User: What surface does this nanobody cover on its target, a phosphotransferase system EIIB domain protein from Bacilli?

Target: MKRKRIYVCCGTGIATSTVIVKKVSEFLDENNVQYDISQYIVSDIPSKVANKKPDVVISSTTISSDLGDVPVVLGRSFLTGIGKDKTKQEIREILGF

Starting nanobody: QVQLQESGGGLVQAGGSLRLSCAASGRTDFILVMGWFRQAPGKEREFVAAVVWVLGKTYYADSVKGRFTISRDNAKNTVFLQMNSLKPEDTAVYYCAGSDTYSSVRREENYDYWGKGTQVTVSS

Co-folded model of the target and the binder:
Amino acid sequence: MKRKRIYVCCGTGIATSTVIVKKVSEFLDENNVQYDISQYIVSDIPSKVANKKPDVVISSTTISSDLGDVPVVLGRSFLTGIGKDKTKQEIREILGF
Amino acid sequence: QVQLQESGGGLVQAGGSLRLSCAASGRTDFILVMGWFRQAPGKEREFVAAVVWVLGKTYYADSVKGRFTISRDNAKNTVFLQMNSLKPEDTAVYYCAGSDTYSSVRREENYDYWGKGTQVTVSS
Repeated sequence: MKRKRIYVCCGTGIATSTVIVKKVSEFLDENNVQYDISQYIVSDIPSKVANKKPDVVISSTTISSDLGDVPVVLGRSFLTGIGKDKTKQEIREILGF
Repeated sequence: QVQLQESGGGLVQAGGSLRLSCAASGRTDFILVMGWFRQAPGKEREFVAAVVWVLGKTYYADSVKGRFTISRDNAKNTVFLQMNSLKPEDTAVYYCAGSDTYSSVRREENYDYWGKGTQVTVSS
């Protein structure tokens, strides 16, 4: 299984992206997925994606910039606890596990 | 930009204890991993310990397991290395390191930020 690259971002202060990083890391660990995970402010995402393409971007807010063919998952369910299973299934399908 | 500053180094007798601190300043909110590396004279820099900030997971080099403890404060701006049962072989410059990416924590090339180092000398 190839190591997955994951970027997490939030438009409202870093604390929400840190919660998403924790929840995603726990989910991937439970499934024995190898990964690198980074957190960035939303405004930096276009340049980070252009510099080093991730397998998925997980964001607490919509991203207005064009990220090409990089999948974007809205991660608010990790903050609210509502709809987590659907969000997790989206991530499974994108990362292929 | 992140700046890391180590403190707490010094001279100690074998069997003694020392506590290193690493204070992070600047854009610290994005840090996911903090760690300690050391370099003895004439040797390559080696991994000592790391903590994954958000998960609380800790990692140790085999040579320090059971003697050293890495921890963090509640404000999450400072990491500590408690060093007990010190041996002359622990003599080295100790470096604090940090990263915005959680990856293989034992590899120094995965760390983005480095302190200037603090000397630890253990006398026999």

Advisor: It covers a helix and the neighbouring strand. Numbering sequentially along each chain, CDR1 lies around target Ile14, Val21 and Gln39 to Ile41, CDR2 meets the helix, and CDR3 follows the strand from Tyr35. Every structure and outcome here reflects a model's prediction, not a laboratory measurement.

User: Does Phe30Ile/Leu32Ser/Ser103Glu favour binding or disfavour it?

Advisor: It strongly disfavours predicted binding, leaving no reliable placement. In CDR1, Phe30 rests against target Ile14 and Gln39 to Ile41, and Leu32 against Val21 and Gln39. CDR3's Ser103 hydrogen-bonds to target Asp36. Lost hydrophobic bulk or an acid facing Asp36 could be responsible.

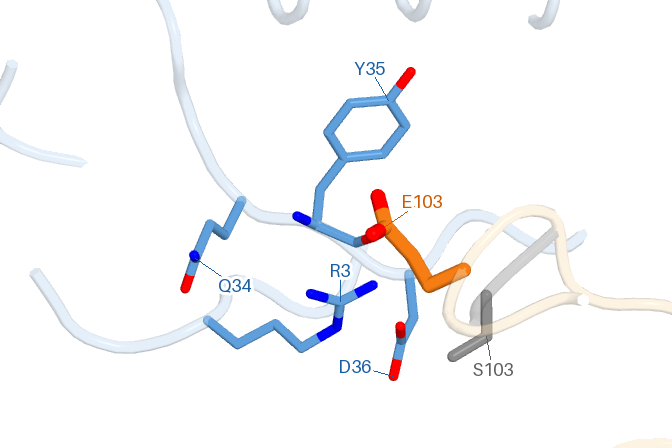
Ser103Glu laid onto the earlier pose near target Arg3 and Asp36, with the old side chain gray, the new orange and target residues blue. These views use one predicted model apiece and draw its polar contacts as dashes; the text follows the consensus of the predictions, so the two can differ.

User: True or false: Lys57Arg/Ser104Asp would boost affinity.

Advisor: True, predicted affinity rises, and this becomes the baseline. CDR2's Lys57 only grazes target Asp29, whereas arginine's broad guanidinium group forms a salt bridge with it. Position 104 in CDR3 skims target Arg3 either way. The bridge is the likelier cause, though the mutations come together.

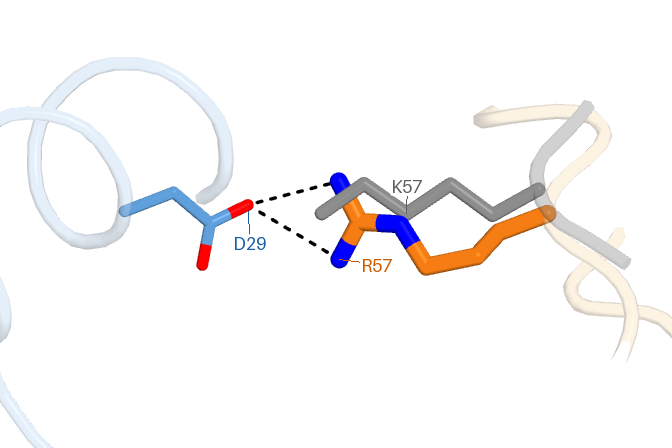
Lys57Arg beside target Asp29.

User: Judge the Arg57Phe variant: does binding drop?

Advisor: Yes, predicted binding drops sharply, with no dependable pose. Phenylalanine cannot form the salt bridge to target Asp29.

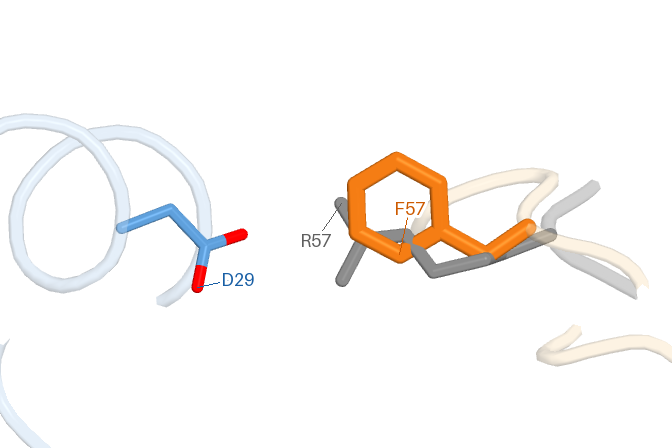
Arg57Phe beside target Asp29.

User: Might Ser103Thr/Asp104Asn make a weaker binder?

Advisor: Yes, weaker in the prediction. Threonine keeps serine's hydrogen bond and packing with target Asp36, while neutral Asn104 loses the faint contact with target Arg3. Lost charge attraction may matter, but so may threonine's extra methyl.

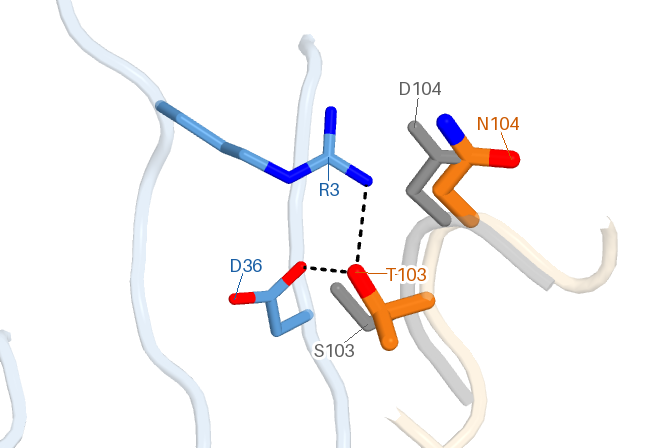
Ser103Thr/Asp104Asn near target Arg3 and Asp36.

User: Does Tyr102Met help or hinder binding?

Advisor: Neither, the model suggests, so the baseline keeps tyrosine. Methionine at this CDR3 position gives up contact with target Tyr35 but retains the packing and backbone hydrogen bond with Ile37. The ring seems dispensable.

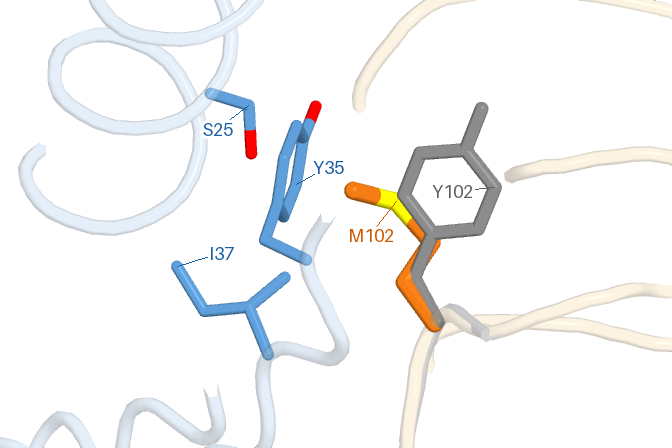
Tyr102Met near target Tyr35 and Ile37.

User: True or false: Phe30Tyr/Asp100Ala/Tyr102Trp would raise affinity.

Advisor: False; predicted affinity plunges, and the model cannot settle on a pose. In the baseline, Phe30 and CDR3's Asp100 both make backbone hydrogen bonds to target Gln39, and Tyr102 makes one to Ile37. Larger side chains at 30 and 102 might crowd these, but no single mutation can be blamed.

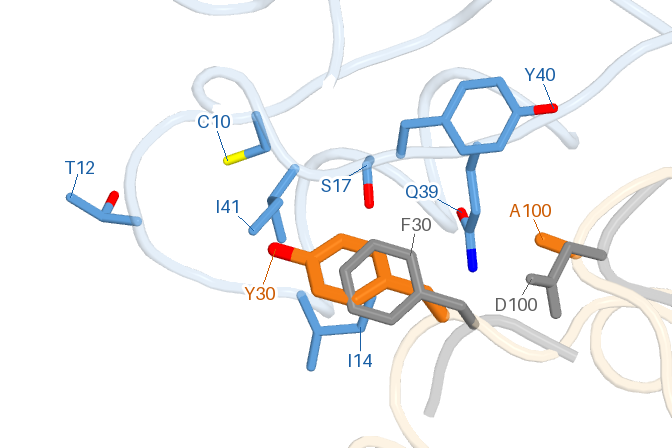
Phe30Tyr/Asp100Ala near target Ile14, Gln39, Tyr40 and Ile41.

User: With Arg57Gln, does binding drop?

Advisor: Yes, steeply in the prediction, with no trustworthy placement. Glutamine can hydrogen-bond but is uncharged. Alongside the phenylalanine result, this suggests target Asp29 wants a positive partner.

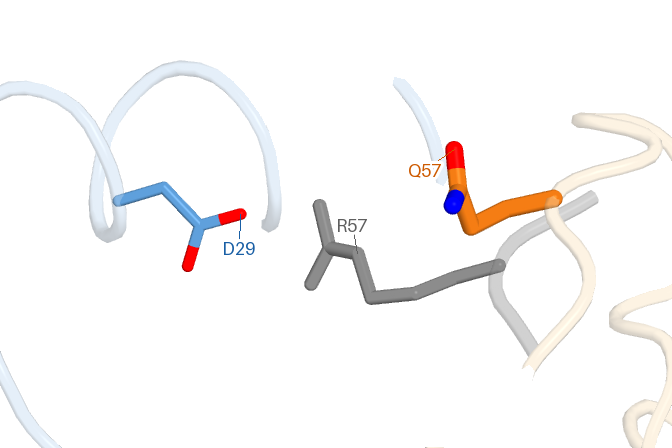
Arg57Gln beside target Asp29.

User: Could you tell me whether Val54Tyr/Asp100Thr/Ser103Trp weakens the binder?

Advisor: It is predicted to be far weaker, and its position becomes uncertain. CDR2's Val54 sits against target Thr18 and Lys22, Asp100 bonds to Gln39's backbone, and Ser103 fits against Asp36. Large rings may not fit where valine and serine do, though threonine could contribute too.

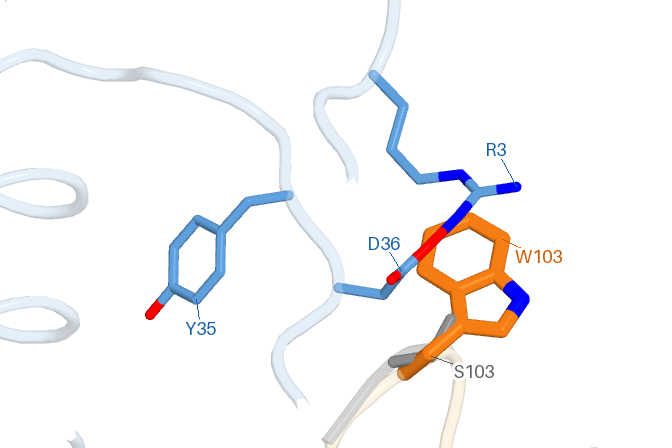
Ser103Trp near target Arg3, Tyr35 and Asp36.

User: Does Leu55Ile/Asp104Glu favour binding?

Advisor: It disfavours predicted binding. CDR2's Leu55 lies against target Lys22 and Ser25, while isoleucine, branching nearer the backbone, merely brushes Ser25. Glu104 still skims target Arg3 but also approaches the like-charged Asp36. Either change could hurt.

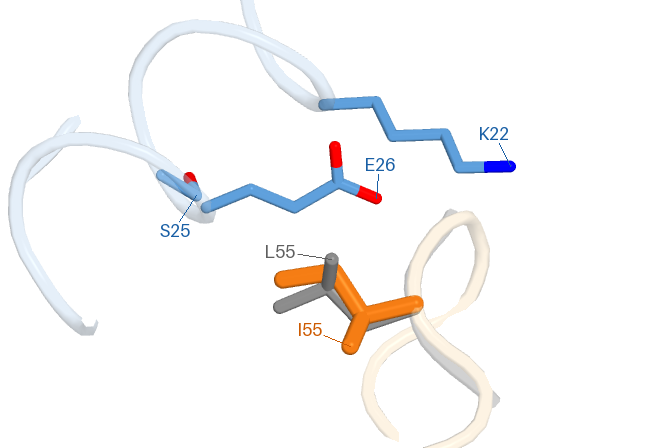
Leu55Ile near target Lys22 and Ser25.

User: True or false: Asp29Gly/Tyr102Arg/Ser103Ala would improve affinity.

Advisor: False; computed affinity falls greatly. Glycine reduces binder Asp29's packing against target Ile14 to glancing contacts, and Ala103 cannot hydrogen-bond to target Asp36. Arg102 keeps the Ile37 contacts and hydrogen-bonds to target Tyr35. Elsewhere, Val54 trades target Thr18 for Val21, Leu55 leaves Ser25, and Thr101 gains packing with Ser38. The losses apparently outweigh the gains.

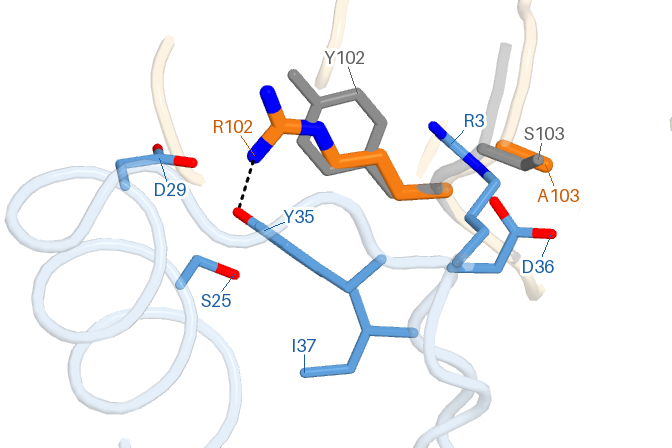
Tyr102Arg/Ser103Ala near target Tyr35, Asp36 and Ile37.

User: Judge Trp53Glu: does binding fall?

Advisor: No, predicted binding climbs, making this the baseline. Neither residue at this CDR2 position touches the target consistently, and neighbouring Val54 loses contact with target Lys22. The contacts do not explain the gain.

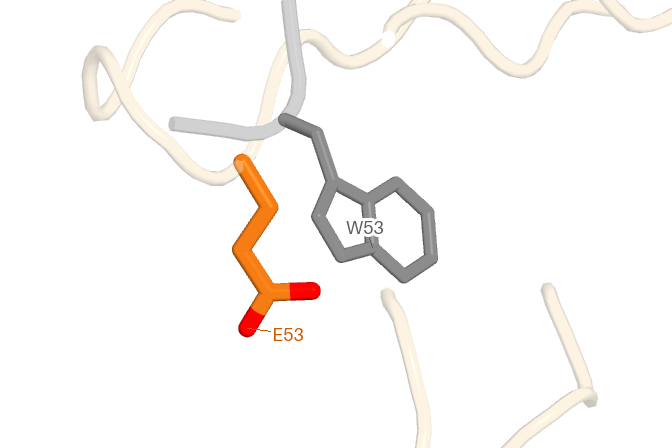
Trp53Glu, with no target residue close enough to draw.

User: Would Phe30Trp/Asp100Glu make a weaker binder?

Advisor: Yes, it is modelled as weaker. Trp30 keeps most of phenylalanine's contacts but loses one with target Cys10, seen in the current baseline. Glu100 keeps the backbone bond to target Gln39 and adds packing against Tyr40. Tryptophan may fit poorly, but its effect is not isolated.

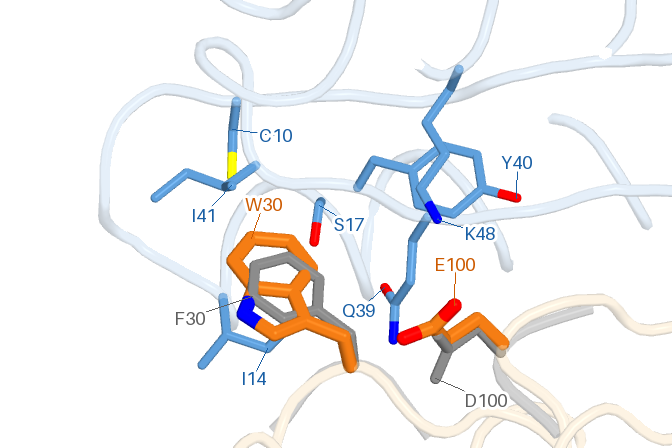
Phe30Trp/Asp100Glu near target Cys10, Ile14, Gln39 and Tyr40.

User: Is Phe30Ala favourable or unfavourable?

Advisor: Unfavourable for predicted binding. Alanine retains target Ile14 and the backbone bond to Gln39, but loses packing with Cys10, Gln39, Tyr40 and Ile41. A methyl group seems too small for this patch.

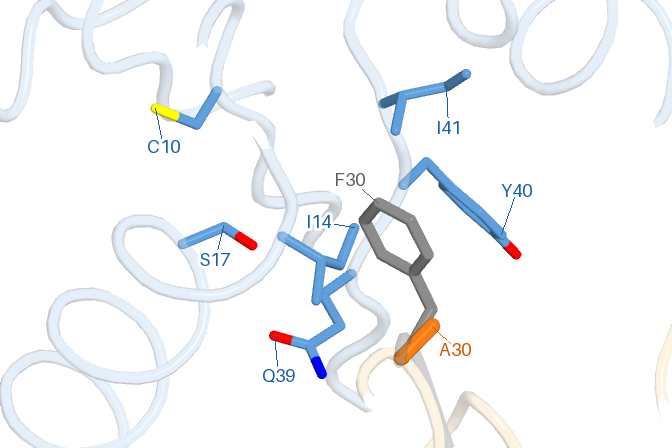
Phe30Ala near target Ile14, Gln39, Tyr40 and Ile41.

User: True or false: Asp29Glu/Phe30Leu/Asp100Leu would boost affinity.

Advisor: True, predicted affinity goes up, and all three join the baseline. Binder Glu29 meets target Ile14 as aspartate does. Leu30 lets go of target Cys10 and Tyr40 but holds Ile14, Gln39 and Ile41. Leu100 now lies against Tyr40, and both backbone bonds to Gln39 persist. Two leucines may share this largely hydrophobic patch well.

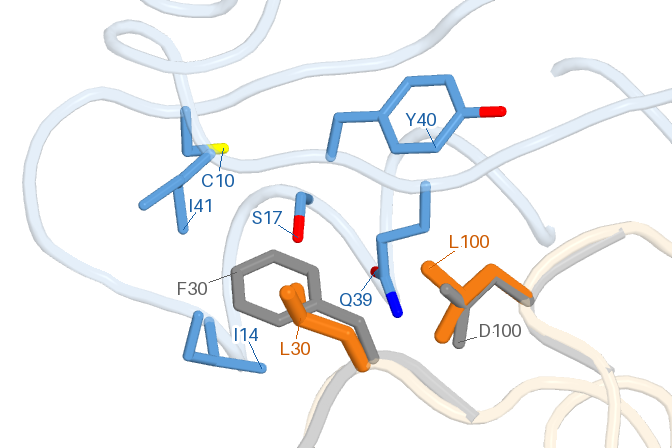
Phe30Leu/Asp100Leu near target Ile14, Gln39, Tyr40 and Ile41.

User: Does binding drop with Leu32Phe/Leu55Lys?

Advisor: Yes, predicted binding collapses, and no convincing pose emerges. Leu32 nestles among target Val21, Ser38 and Gln39, where a ring may be too bulky. Lysine replaces Leu55's packing with a positive charge that target Lys22 could repel. Either might be the cause.

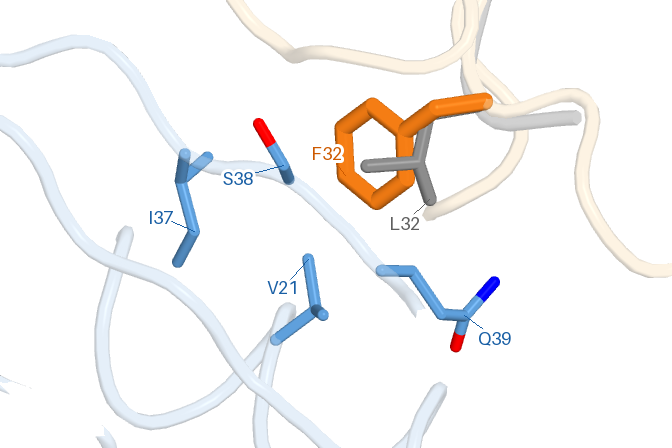
Leu32Phe laid onto the earlier pose near target Val21, Ser38 and Gln39.

User: I wonder whether Glu29Asp/Leu30Phe makes the binder weaker.

Advisor: Yes, weaker by prediction, so the baseline stands. Binder position 29 still meets target Ile14, and Phe30 regains Cys10 and Tyr40, so touching more residues is no guarantee of improvement. Since Leu100 remains, Glu29, Leu30 or both appear to contribute in its presence.

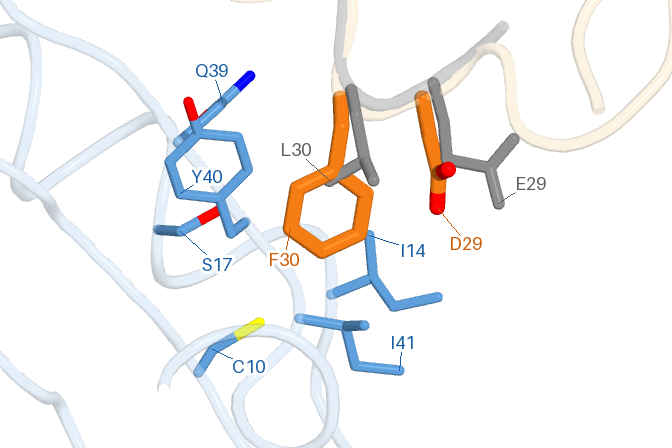
Glu29Asp/Leu30Phe near target Cys10, Ile14, Tyr40 and Ile41.

User: Which design comes out best?

Advisor: The one carrying Asp29Glu/Phe30Leu/Trp53Glu/Lys57Arg/Asp100Leu/Ser104Asp. It is predicted to bind far better than the start, with a confidently modelled interface.

Final nanobody: QVQLQESGGGLVQAGGSLRLSCAASGRTELILVMGWFRQAPGKEREFVAAVVEVLGRTYYADSVKGRFTISRDNAKNTVFLQMNSLKPEDTAVYYCAGSLTYSDVRREENYDYWGKGTQVTVSS

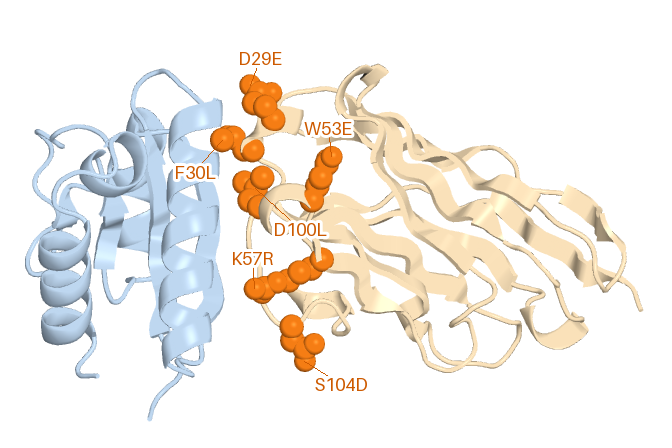
The final complex, with the target pale blue, the binder pale orange and side chains that differ from the start as orange spheres.

User: What does this target want from a binder?

Advisor: The predictions favour a positive charge at binder position 57, preferably arginine, facing target Asp29. They also favour CDR3 following the target strand, with backbone bonds from 100 to Gln39 and 102 to Ile37, and small hydroxyl residues at 101 and 103 bonding to Ser38 and Asp36. Tyrosine or methionine serves at 102.

Medium hydrophobic side chains suit the rest: Leu30 and Leu100, accompanied by Glu29, around target Ile14, Tyr40 and Ile41, and Leu32, Val54 and Leu55 along the helix. Binder Glu53 is favoured for unclear reasons, and Asp104 tentatively.

The predictions argue against an uncharged residue at 57 or alanine at 30. Large rings at 32, 54 or 103, lysine at 55 and glutamate at 103 also look risky, although each appears only alongside other mutations.